# Redesigning a minibinder against a bdelloid carbonyl reductase

One glutamate, exposed on a helix of an NADPH-dependent carbonyl reductase from Bdelloidea, sat at the centre of the site addressed by a 70-residue minibinder. Every structure and binding effect described here was predicted by computation, and none was measured.

Target sequence: MAAQTNKNNSRVALITGGTKGIGFEVARQLAEKGIEVLIGSRDEIKGEIAAEKLASENLPVTYILIDVTNQATIDLAVTEVENAYGRLDILINNSSVSLKEPRPSELTLDIVRTNFEVNFFGAFAVTKAFLPLLRQSSAGRIVNVSSDLASFYFHEKSREPGLHCAYSASKSALNMLTLQLAKDLKEARIKVNACIPGNLTAMDLKTHHGHSIEVATKSIVFLATLPDDGPSGKFFGEDCEEEKW

Starting binder sequence: MIIIRLHNKGPKLVVAVRRAGDSEVLALAILRFDRRLTDDEARRVGEAAKPTVREMMGDPDVPIRNQVVD

Backbone model:
């Protein structure tokens, strides 16, 4: 991998929660396009193993320590990216938690705080810390991995009681941050969008109509690699079509 | 053949062991130093690790190649 000699010609992406699951597969796909990808997480051993798997496939993927709930790790990561690349082109806020929840009237504040700490405060803290490096890009992209459960439109159409109230609220807050940052960062040529990732469950095994891994990551990759005339301040489904908030 | 990949990340050296042609990581160690190693120094860490890796593999004659990366 000739990463250092090509560093200034290649886009640089950071994916939080990128060492497993959907984030790991997004890292693979972006790296296959020649993008330098940093996969972030708080578990250094598992993260280095994940990066090595992709690097052994000759993909430009490296691990970076980021716990989105720990500002000191975020600040150190900014310094590492600045020293290595001098800019960040793509930020994917993919770290997320979804605790098991009772119905809203029985929800504890601890569950609410935990969901918000990762899903909203963590994404905010990472985004704010990396803004100076994102401003060094000629075409910055921020992708906030959200959920259909964030949508007021979705919930108003559903008769189902809310068993994901804290999670949903935290992702709705992330959606509002998406809208406001998109307006704020327009003059900096940074696009900010939210998406619903596709779901590749072991179950879509129960039916022969399950999604493939490419479908599960499609909206994230689409928003991360938008052309200059692409959208900003919008919410996209797994099919890359605009969704209602 | 076994590959020892040596990721020289400044004062941090990531040592990853795998079979050639296989993405499965057999072992991984993270070593931290008080300074950045040169690539030659990183390579020497890999050389020093070869006897242990052969022992782990149960094959004293297994070919092992060091690969230093940044």
């Amino acid at each position: 991998m000739a990463a250092q000699t090509n560093k200034n010609n290649s886009r640089v992406a950071l994916i939080t929660g990128g060492t497993k699951g959907i984030g790991f597969e997004v890292a693979r796909q972006l790296a296959e396009k020649g993008i330098e990808v940093l996969i972030g997480s708080r578990d250094e051993i598992k993260g280095e193993i994940a990066a090595e798997k992709l690097a052994s496939e000759n993909l430009p993927v490296t691990y970076i320590l980021i716990d989105v709930t720990n500002q000191a790790t975020i600040d150190l990561a900014v310094t590492e990216v600045e020293n290595a690349y001098g800019r960040l082109d793509i930020l994917i806020n993919n770290s997320s938690v979804s605790l098991k929840e009772p119905r809203p009237s029985e929800l504890t504040l601890d569950i609410v705080r935990t969901n918000f700490e990762v899903n909203f405060f963590g994404a905010f803290a990472v985004t704010k810390a990396f803004l100076p490096l994102l401003r060094q890009s000629s075409a910055g992209r921020i992708v906030n991995v959200s959920s259909d459960l964030a949508s007021f439109y979705f919930h108003e159409k559903s008769r189902e009681p809310g068993l994901h109230c804290a999670y949903s609220a935290s992702k709705s807050a992330l959606n509002m941050l998406t809208l406001q940052l998109a307006k704020d960062l327009k003059e900096a040529r940074i696009k900010v969008n939210a998406c619903i990732p596709g779901n590749l469950t072991a179950m879509d095994l129960k039916t022969h109509h399950g999604h493939s891994i490419e479908v599960a990551t499609k909206s994230i990759v689409f928003l991360a690699t938008l052309p200059d005339d692409g959208p900003s301040g919008k919410f996209f489904g797994e099919d890359c079509e605009e969704e209602k908030w | 053949m076994i590959i020892i990949r040596l990721h020289n990340k400044g004062p941090k050296l990531v040592v990853a062991v795998r079979r050639a042609g296989d993405s499965e990581v057999l072992a991984l160690a993270i070593l931290r130093f008080d300074r950045r190693l040169t690539d030659d120094e990183a390579r020497r860490v890999g050389e020093a690790a070869k006897p242990t890796v052969r022992e782990m593999m149960g094959d004293p004659d297994v070919p092992i190649r060091n690969q230093v990366v940044d």

That glutamate was E52, and it shared an acidic helical surface with target E44 and E48. The binder laid a β-sheet across them. Its R5 and R18 formed salt bridges with E52, K9 with E48, K12 with both E44 and E48, and R32 with E44, while H7 hydrogen-bonded to E52. Binder V14, A16, V25, L28 and I30 supplied nonpolar packing along the helix.

Each variant was made from the best design so far and compared with it.

## R18L

Binder R18, on the second strand, paired with target E52 and rested against S56. After R18L, predicted binding was essentially unchanged.

Leucine gave up the salt bridge but packed against E52, whose side chain offers methylene groups as well as a charge. The bridge therefore seemed dispensable, at least with packing in its place. The starting design was retained.

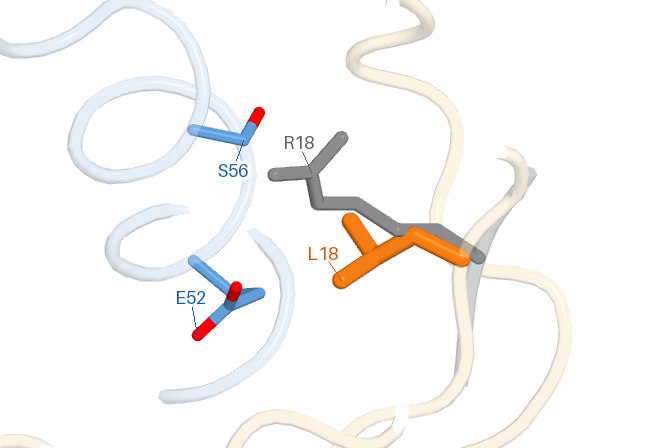
R18L near target E52 and S56, with the old side chain gray, the new one orange and target residues blue. Dashes in these pictures mark polar contacts in a single prediction; the text follows the consensus of the predictions, so the two can differ.

## K9W + D22S

Binder K9, on the first strand, formed a salt bridge with target E48, while loop residue D22 had no stable contact. Following K9W + D22S, the modelled complex showed improved binding.

W9 reached a different patch, packing against target L38, T62, A84 and Y85 and hydrogen-bonding to E80. Tryptophan suits such a place because it combines a broad nonpolar ring with an NH donor. S22 only grazed S56, and binder H7 exchanged its hydrogen bond to E52 for packing on T62. W9 was the likelier source of the gain, although it was not tested alone. This variant became the best design so far.

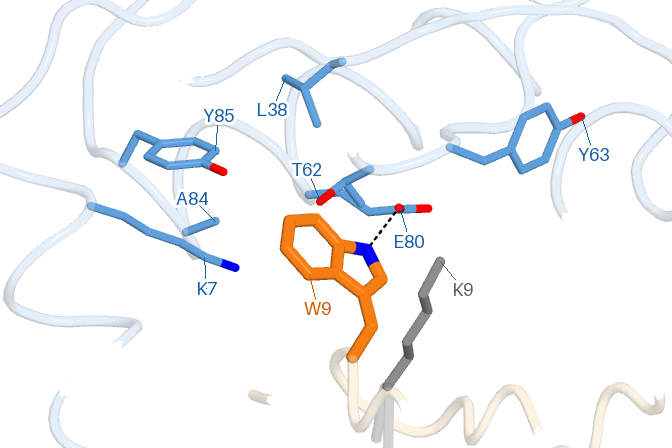
K9W with target K7, L38, T62, Y63, E80, A84 and Y85.

## R32Y + D70E

Binder R32, on the third strand, paired with target E44, and the terminal D70 made a backbone hydrogen bond to target K7. The R32Y + D70E substitutions were about neutral for predicted affinity.

Y32 hydrogen-bonded to E44 and packed against it, whereas E70 held no lasting contact. A neutral donor could apparently stand in for arginine here. Neither substitution was kept.

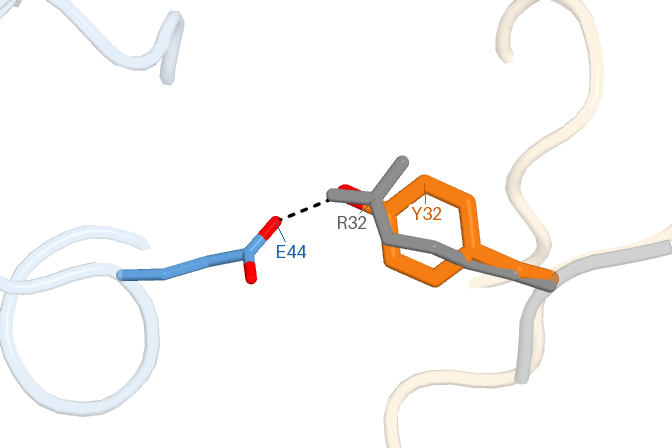
R32Y beside target E44.

## R5Q + H7E

On the binder's first strand, R5 formed a salt bridge with target E52 and packed on E52 and A55, while H7 lay against T62. With R5Q + H7E, predicted binding weakened sharply.

The model found no reliable placement for the binder, so new contacts could not be read. Removing a positive charge and adding a negative one near E52 plausibly worked against the acidic surface, but the two effects could not be separated. The variant was dropped.

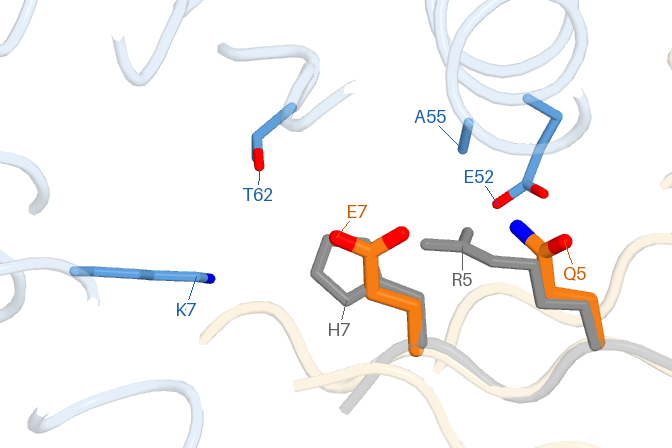
H7E and R5Q, laid onto the earlier design's pose, with target K7, E52, A55 and T62.

## R5H + I30L + R36E

Besides R5, the partner of target E52, this variant replaced binder I30, which packed on E44, I45 and E48, and loop residue R36, which brushed target Q4. The prediction for R5H + I30L + R36E was much weaker binding than for the best design so far.

The binding pose became uncertain. Histidine is shorter than arginine and mostly uncharged, so it probably could not sustain the salt bridge. The different branching of leucine and the charge reversal at position 36 may also have contributed. All three were discarded.

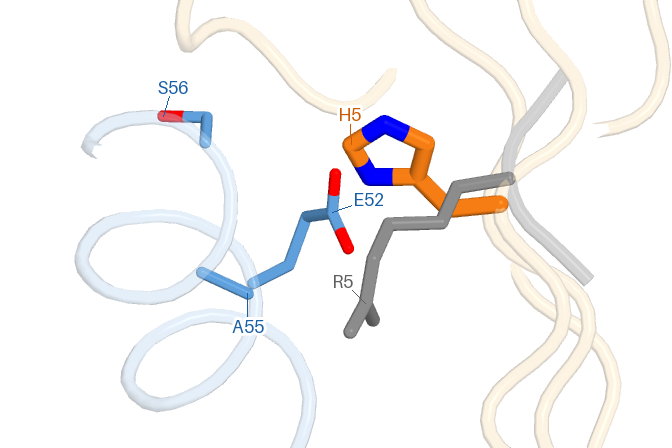
R5H with target E52, A55 and S56.

## K12D + D39S

Binder K12, on the second strand, bridged target E44 and E48; D39, in the binder's first helix, made no consistent contact. Following K12D + D39S, the complex showed severely impaired binding in the prediction.

No dependable pose emerged. Aspartate would put a carboxylate close to two others, making repulsion the most natural explanation, though D39S could not be excluded. The pair was not kept.

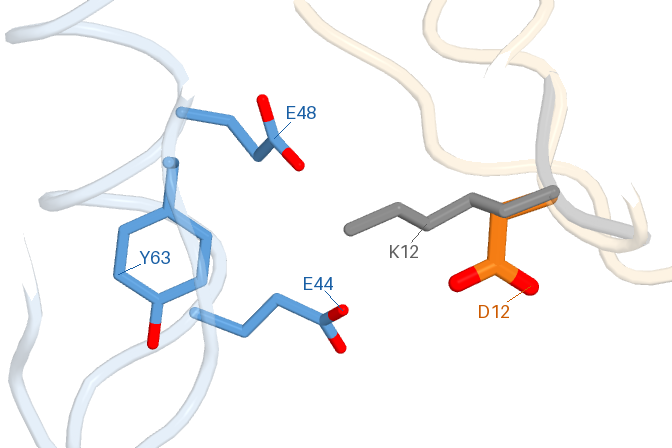
K12D, superimposed on the earlier design's pose, with target E44, E48 and Y63.

## R18N

In the best design so far, binder R18 only packed against target S56. The R18N substitution reduced predicted affinity for the target.

The shorter N18 hardly reached E52. Binder R5 picked up packing on S56, and H7 left T62 to hydrogen-bond with E52. Lost packing may have mattered, but this mixed exchange did not clearly explain the decline. R18 stayed in place.

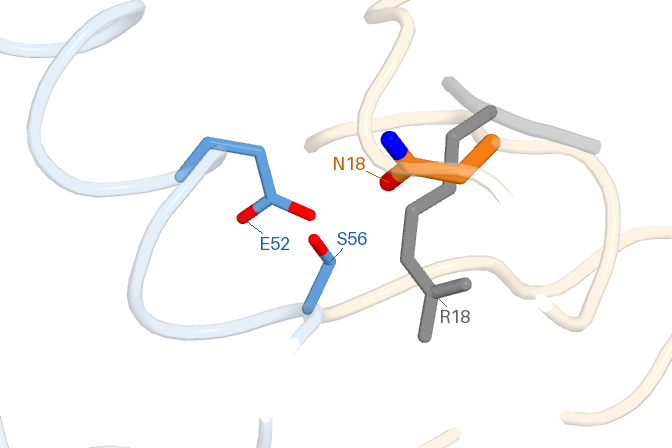
R18N near target E52 and S56.

## N8R

Binder N8, on the first strand, had no steady contact with the target. With N8R, predicted binding improved.

R8 made no such contact either, but its neighbour W9 gained packing against target E80. The arginine may have adjusted the strand or offered long-range attraction to the acidic site; the contacts did not establish a cause. N8R was carried forward.

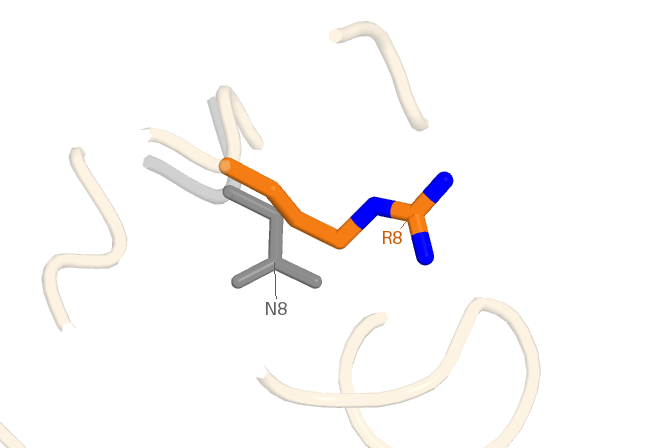
N8R, with no target residue close enough to be drawn.

## R5Q + V14I + I30Y

Binder R5 paired with target E52, V14 packed on E48, and I30 lay across E44, I45 and E48. For R5Q + V14I + I30Y, the binding prediction was far weaker.

The binder could no longer be placed with confidence. Glutamine removed the charge facing E52, while the two larger side chains may have crowded the space between sheet and helix. Either could account for the result, and the variant was set aside.

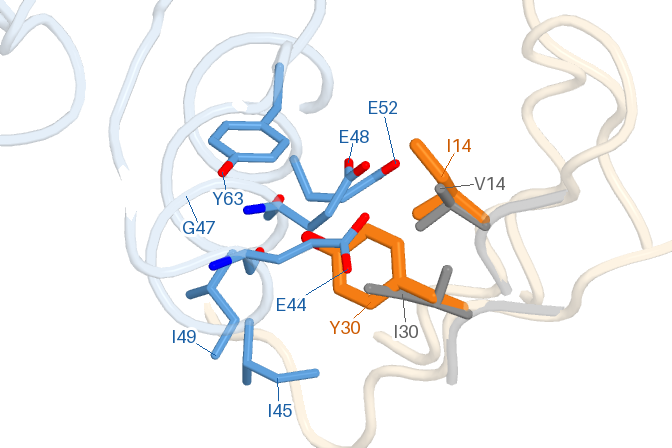
I30Y and V14I, laid onto the earlier design's pose, with target E44, I45, G47, E48, I49, E52 and Y63.

## R5Y + R18K

Binder R5 again held its salt bridge to target E52, and R18 rested on S56. Following R5Y + R18K, the modelled complex showed greatly impaired binding.

Y5 made only glancing contact with E52. K18 took over the salt bridge, hydrogen-bonded to the E52 backbone and packed on E52 and S56, while binder V25 lost its packing on I49. This suggested that a bridge from position 18 could not replace what R5 supplied. Neither substitution was retained.

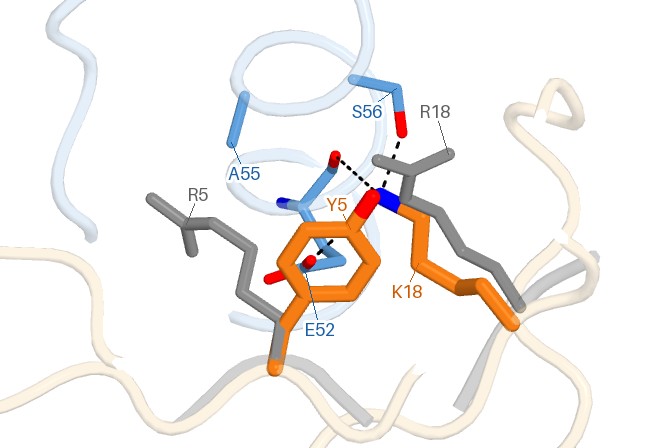
R18K and R5Y with target E52, A55 and S56.

## R32E

Binder R32 formed its salt bridge with target E44. The R32E substitution greatly reduced predicted affinity.

No convincing pose remained, and here a single substitution was responsible. Together with the earlier tolerance of tyrosine, this suggested that position 32 could do without a positive charge but could not present a negative one to E44. Arginine was kept.

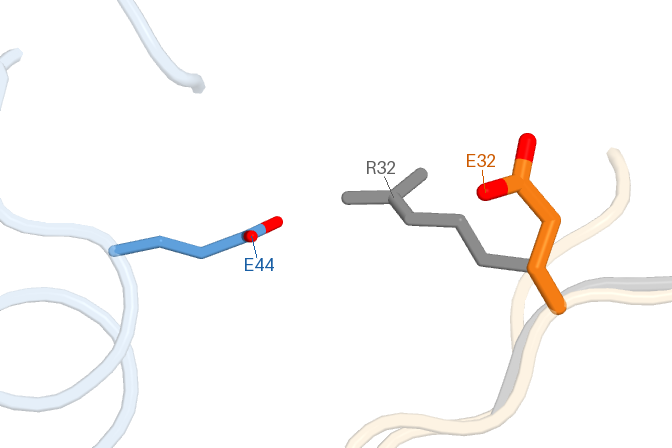
R32E, superimposed on the earlier design's pose, beside target E44.

## V14H + L28F

Binder V14 packed against target E48, and L28, on the adjacent strand, against E48 and I49. With V14H + L28F, computed binding weakened greatly.

The pose was again unresolved. Two rigid rings had replaced aliphatic side chains in the middle of the interface, and they may have held the sheet away from the helix. Their separate effects were unknown, and both were dropped.

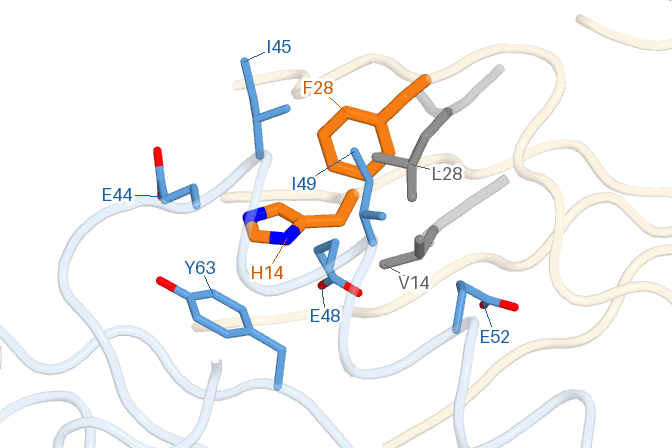
L28F and V14H with target E44, I45, E48, I49, E52 and Y63.

## R18N + R44E

Binder R18 packed on target S56, while binder R44, in the first helix, had no persistent contact. For R18N + R44E, predicted binding improved relative to the best design so far.

N18 just brushed S56, and the binder's new E44 made no steady contact. Binder R5 shifted its packing from E52 to A55 and S56, H7 gained a hydrogen bond to E52, and I30 lost its packing on I45.

R18N alone had been unfavourable in the earlier prediction, but this variant also carried R8 and R44E. Its effect may therefore have depended on context, and the contacts did not explain the reversal. Both substitutions were carried forward.

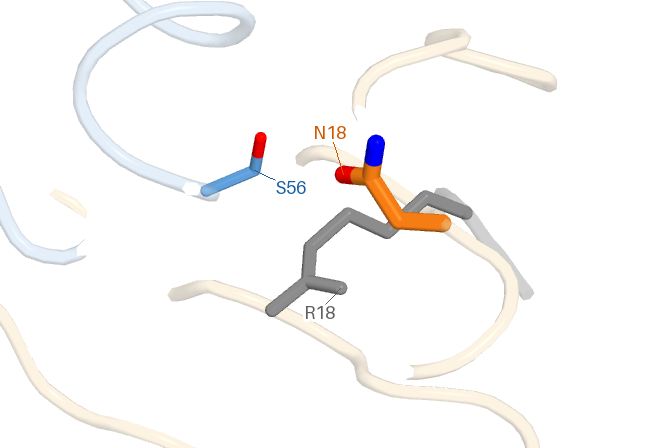
R18N beside target S56.

## V25I + D40E + V45I

Binder loop residue V25 packed on target I49, E52 and K53; D40 and V45, in the binder's first helix, had no regular contacts. Following V25I + D40E + V45I, the complex showed improved binding in the model.

I25 packed on E52 and K53, no longer on I49, and neither helix position gained a contact. A better fit of the loop or a subtle change in the binder's fold was possible, but no single substitution could be credited. This variant became the best design so far.

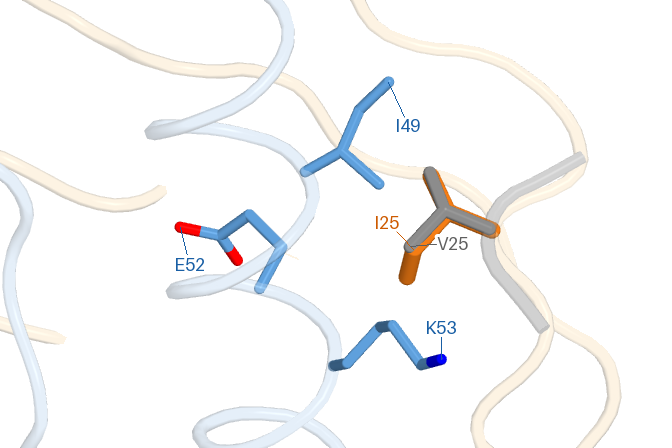
V25I with target I49, E52 and K53.

## R5Q + K12R

Binder R5 now formed a salt bridge with target E52, hydrogen-bonded to its backbone and packed on A55 and S56. K12 paired with E48. The R5Q + K12R substitutions sharply reduced predicted affinity.

The model gave no trustworthy pose. Because K12R preserved charge, suspicion fell mainly on the loss of R5, in line with every other variant that replaced it. The bulkier head of R12 could still have played a part. The variant was discarded.

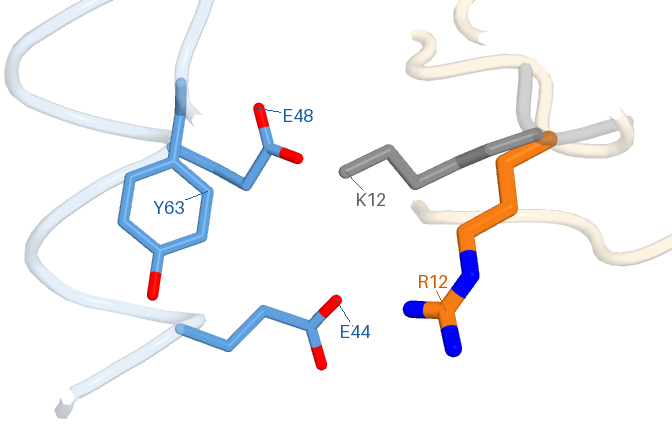
K12R, laid onto the earlier design's pose, with target E44, E48 and Y63.

## N18E + R32H

Binder N18 lightly touched target S56, and R32 paired with target E44. With N18E + R32H, predicted binding weakened drastically.

No pose could be assigned with confidence. E18 would bring a negative charge near E52, and histidine might lack the reach that let arginine or tyrosine engage E44. Neither explanation was tested alone, and neither substitution was kept.

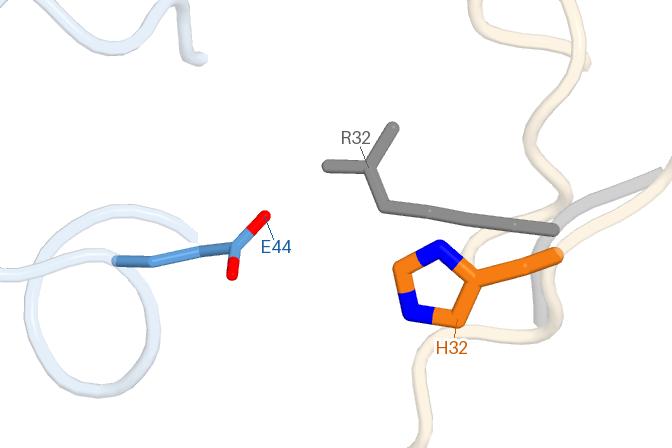
R32H, superimposed on the earlier design's pose, beside target E44.

## The final design and what the target wants

The best design overall carried N8R + K9W + R18N + D22S + V25I + D40E + R44E + V45I. It was predicted to bind far better than the starting design, with a confidently modelled interface.

Final binder sequence: MIIIRLHRWGPKLVVAVNRAGSSEILALAILRFDRRLTDEEAREIGEAAKPTVREMMGDPDVPIRNQVVD

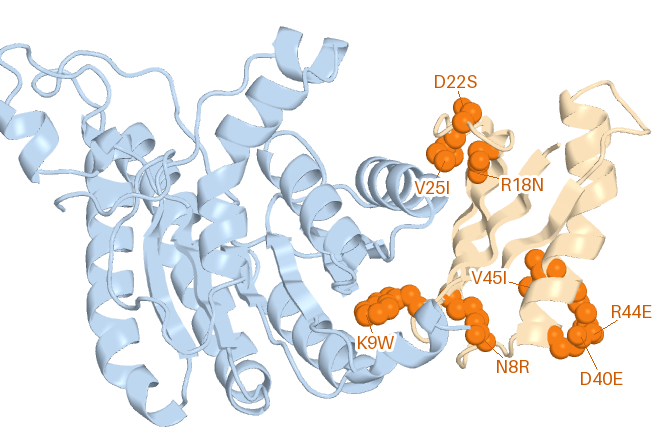
The final complex, with the target pale blue, the binder pale orange and side chains that differ from the start as orange spheres.

The predictions favored positive or hydrogen-bonding side chains along the target's acidic helix: binder R5 and H7 at E52, K12 at E48, and R32 at E44, where tyrosine also seemed acceptable. Every variant lacking R5 fared far worse, although each carried other substitutions too.

Between these polar contacts, the predictions favored compact aliphatic residues at binder positions 14, 16, 25, 28 and 30. At position 9 they favored tryptophan, covering target L38, T62, A84 and Y85 while donating a hydrogen bond to E80. Binder Q67 and D70 added peripheral hydrogen bonds to target N58 and K7, and the preference at position 18 appeared to depend on context.

The predictions argued against acidic side chains facing the target's glutamates, most clearly at binder position 32 and, from combined substitutions, at 7, 12 and 18. More tentatively, they argued against bulky rings at positions 14, 28 and 30, where the sheet lay against the helix.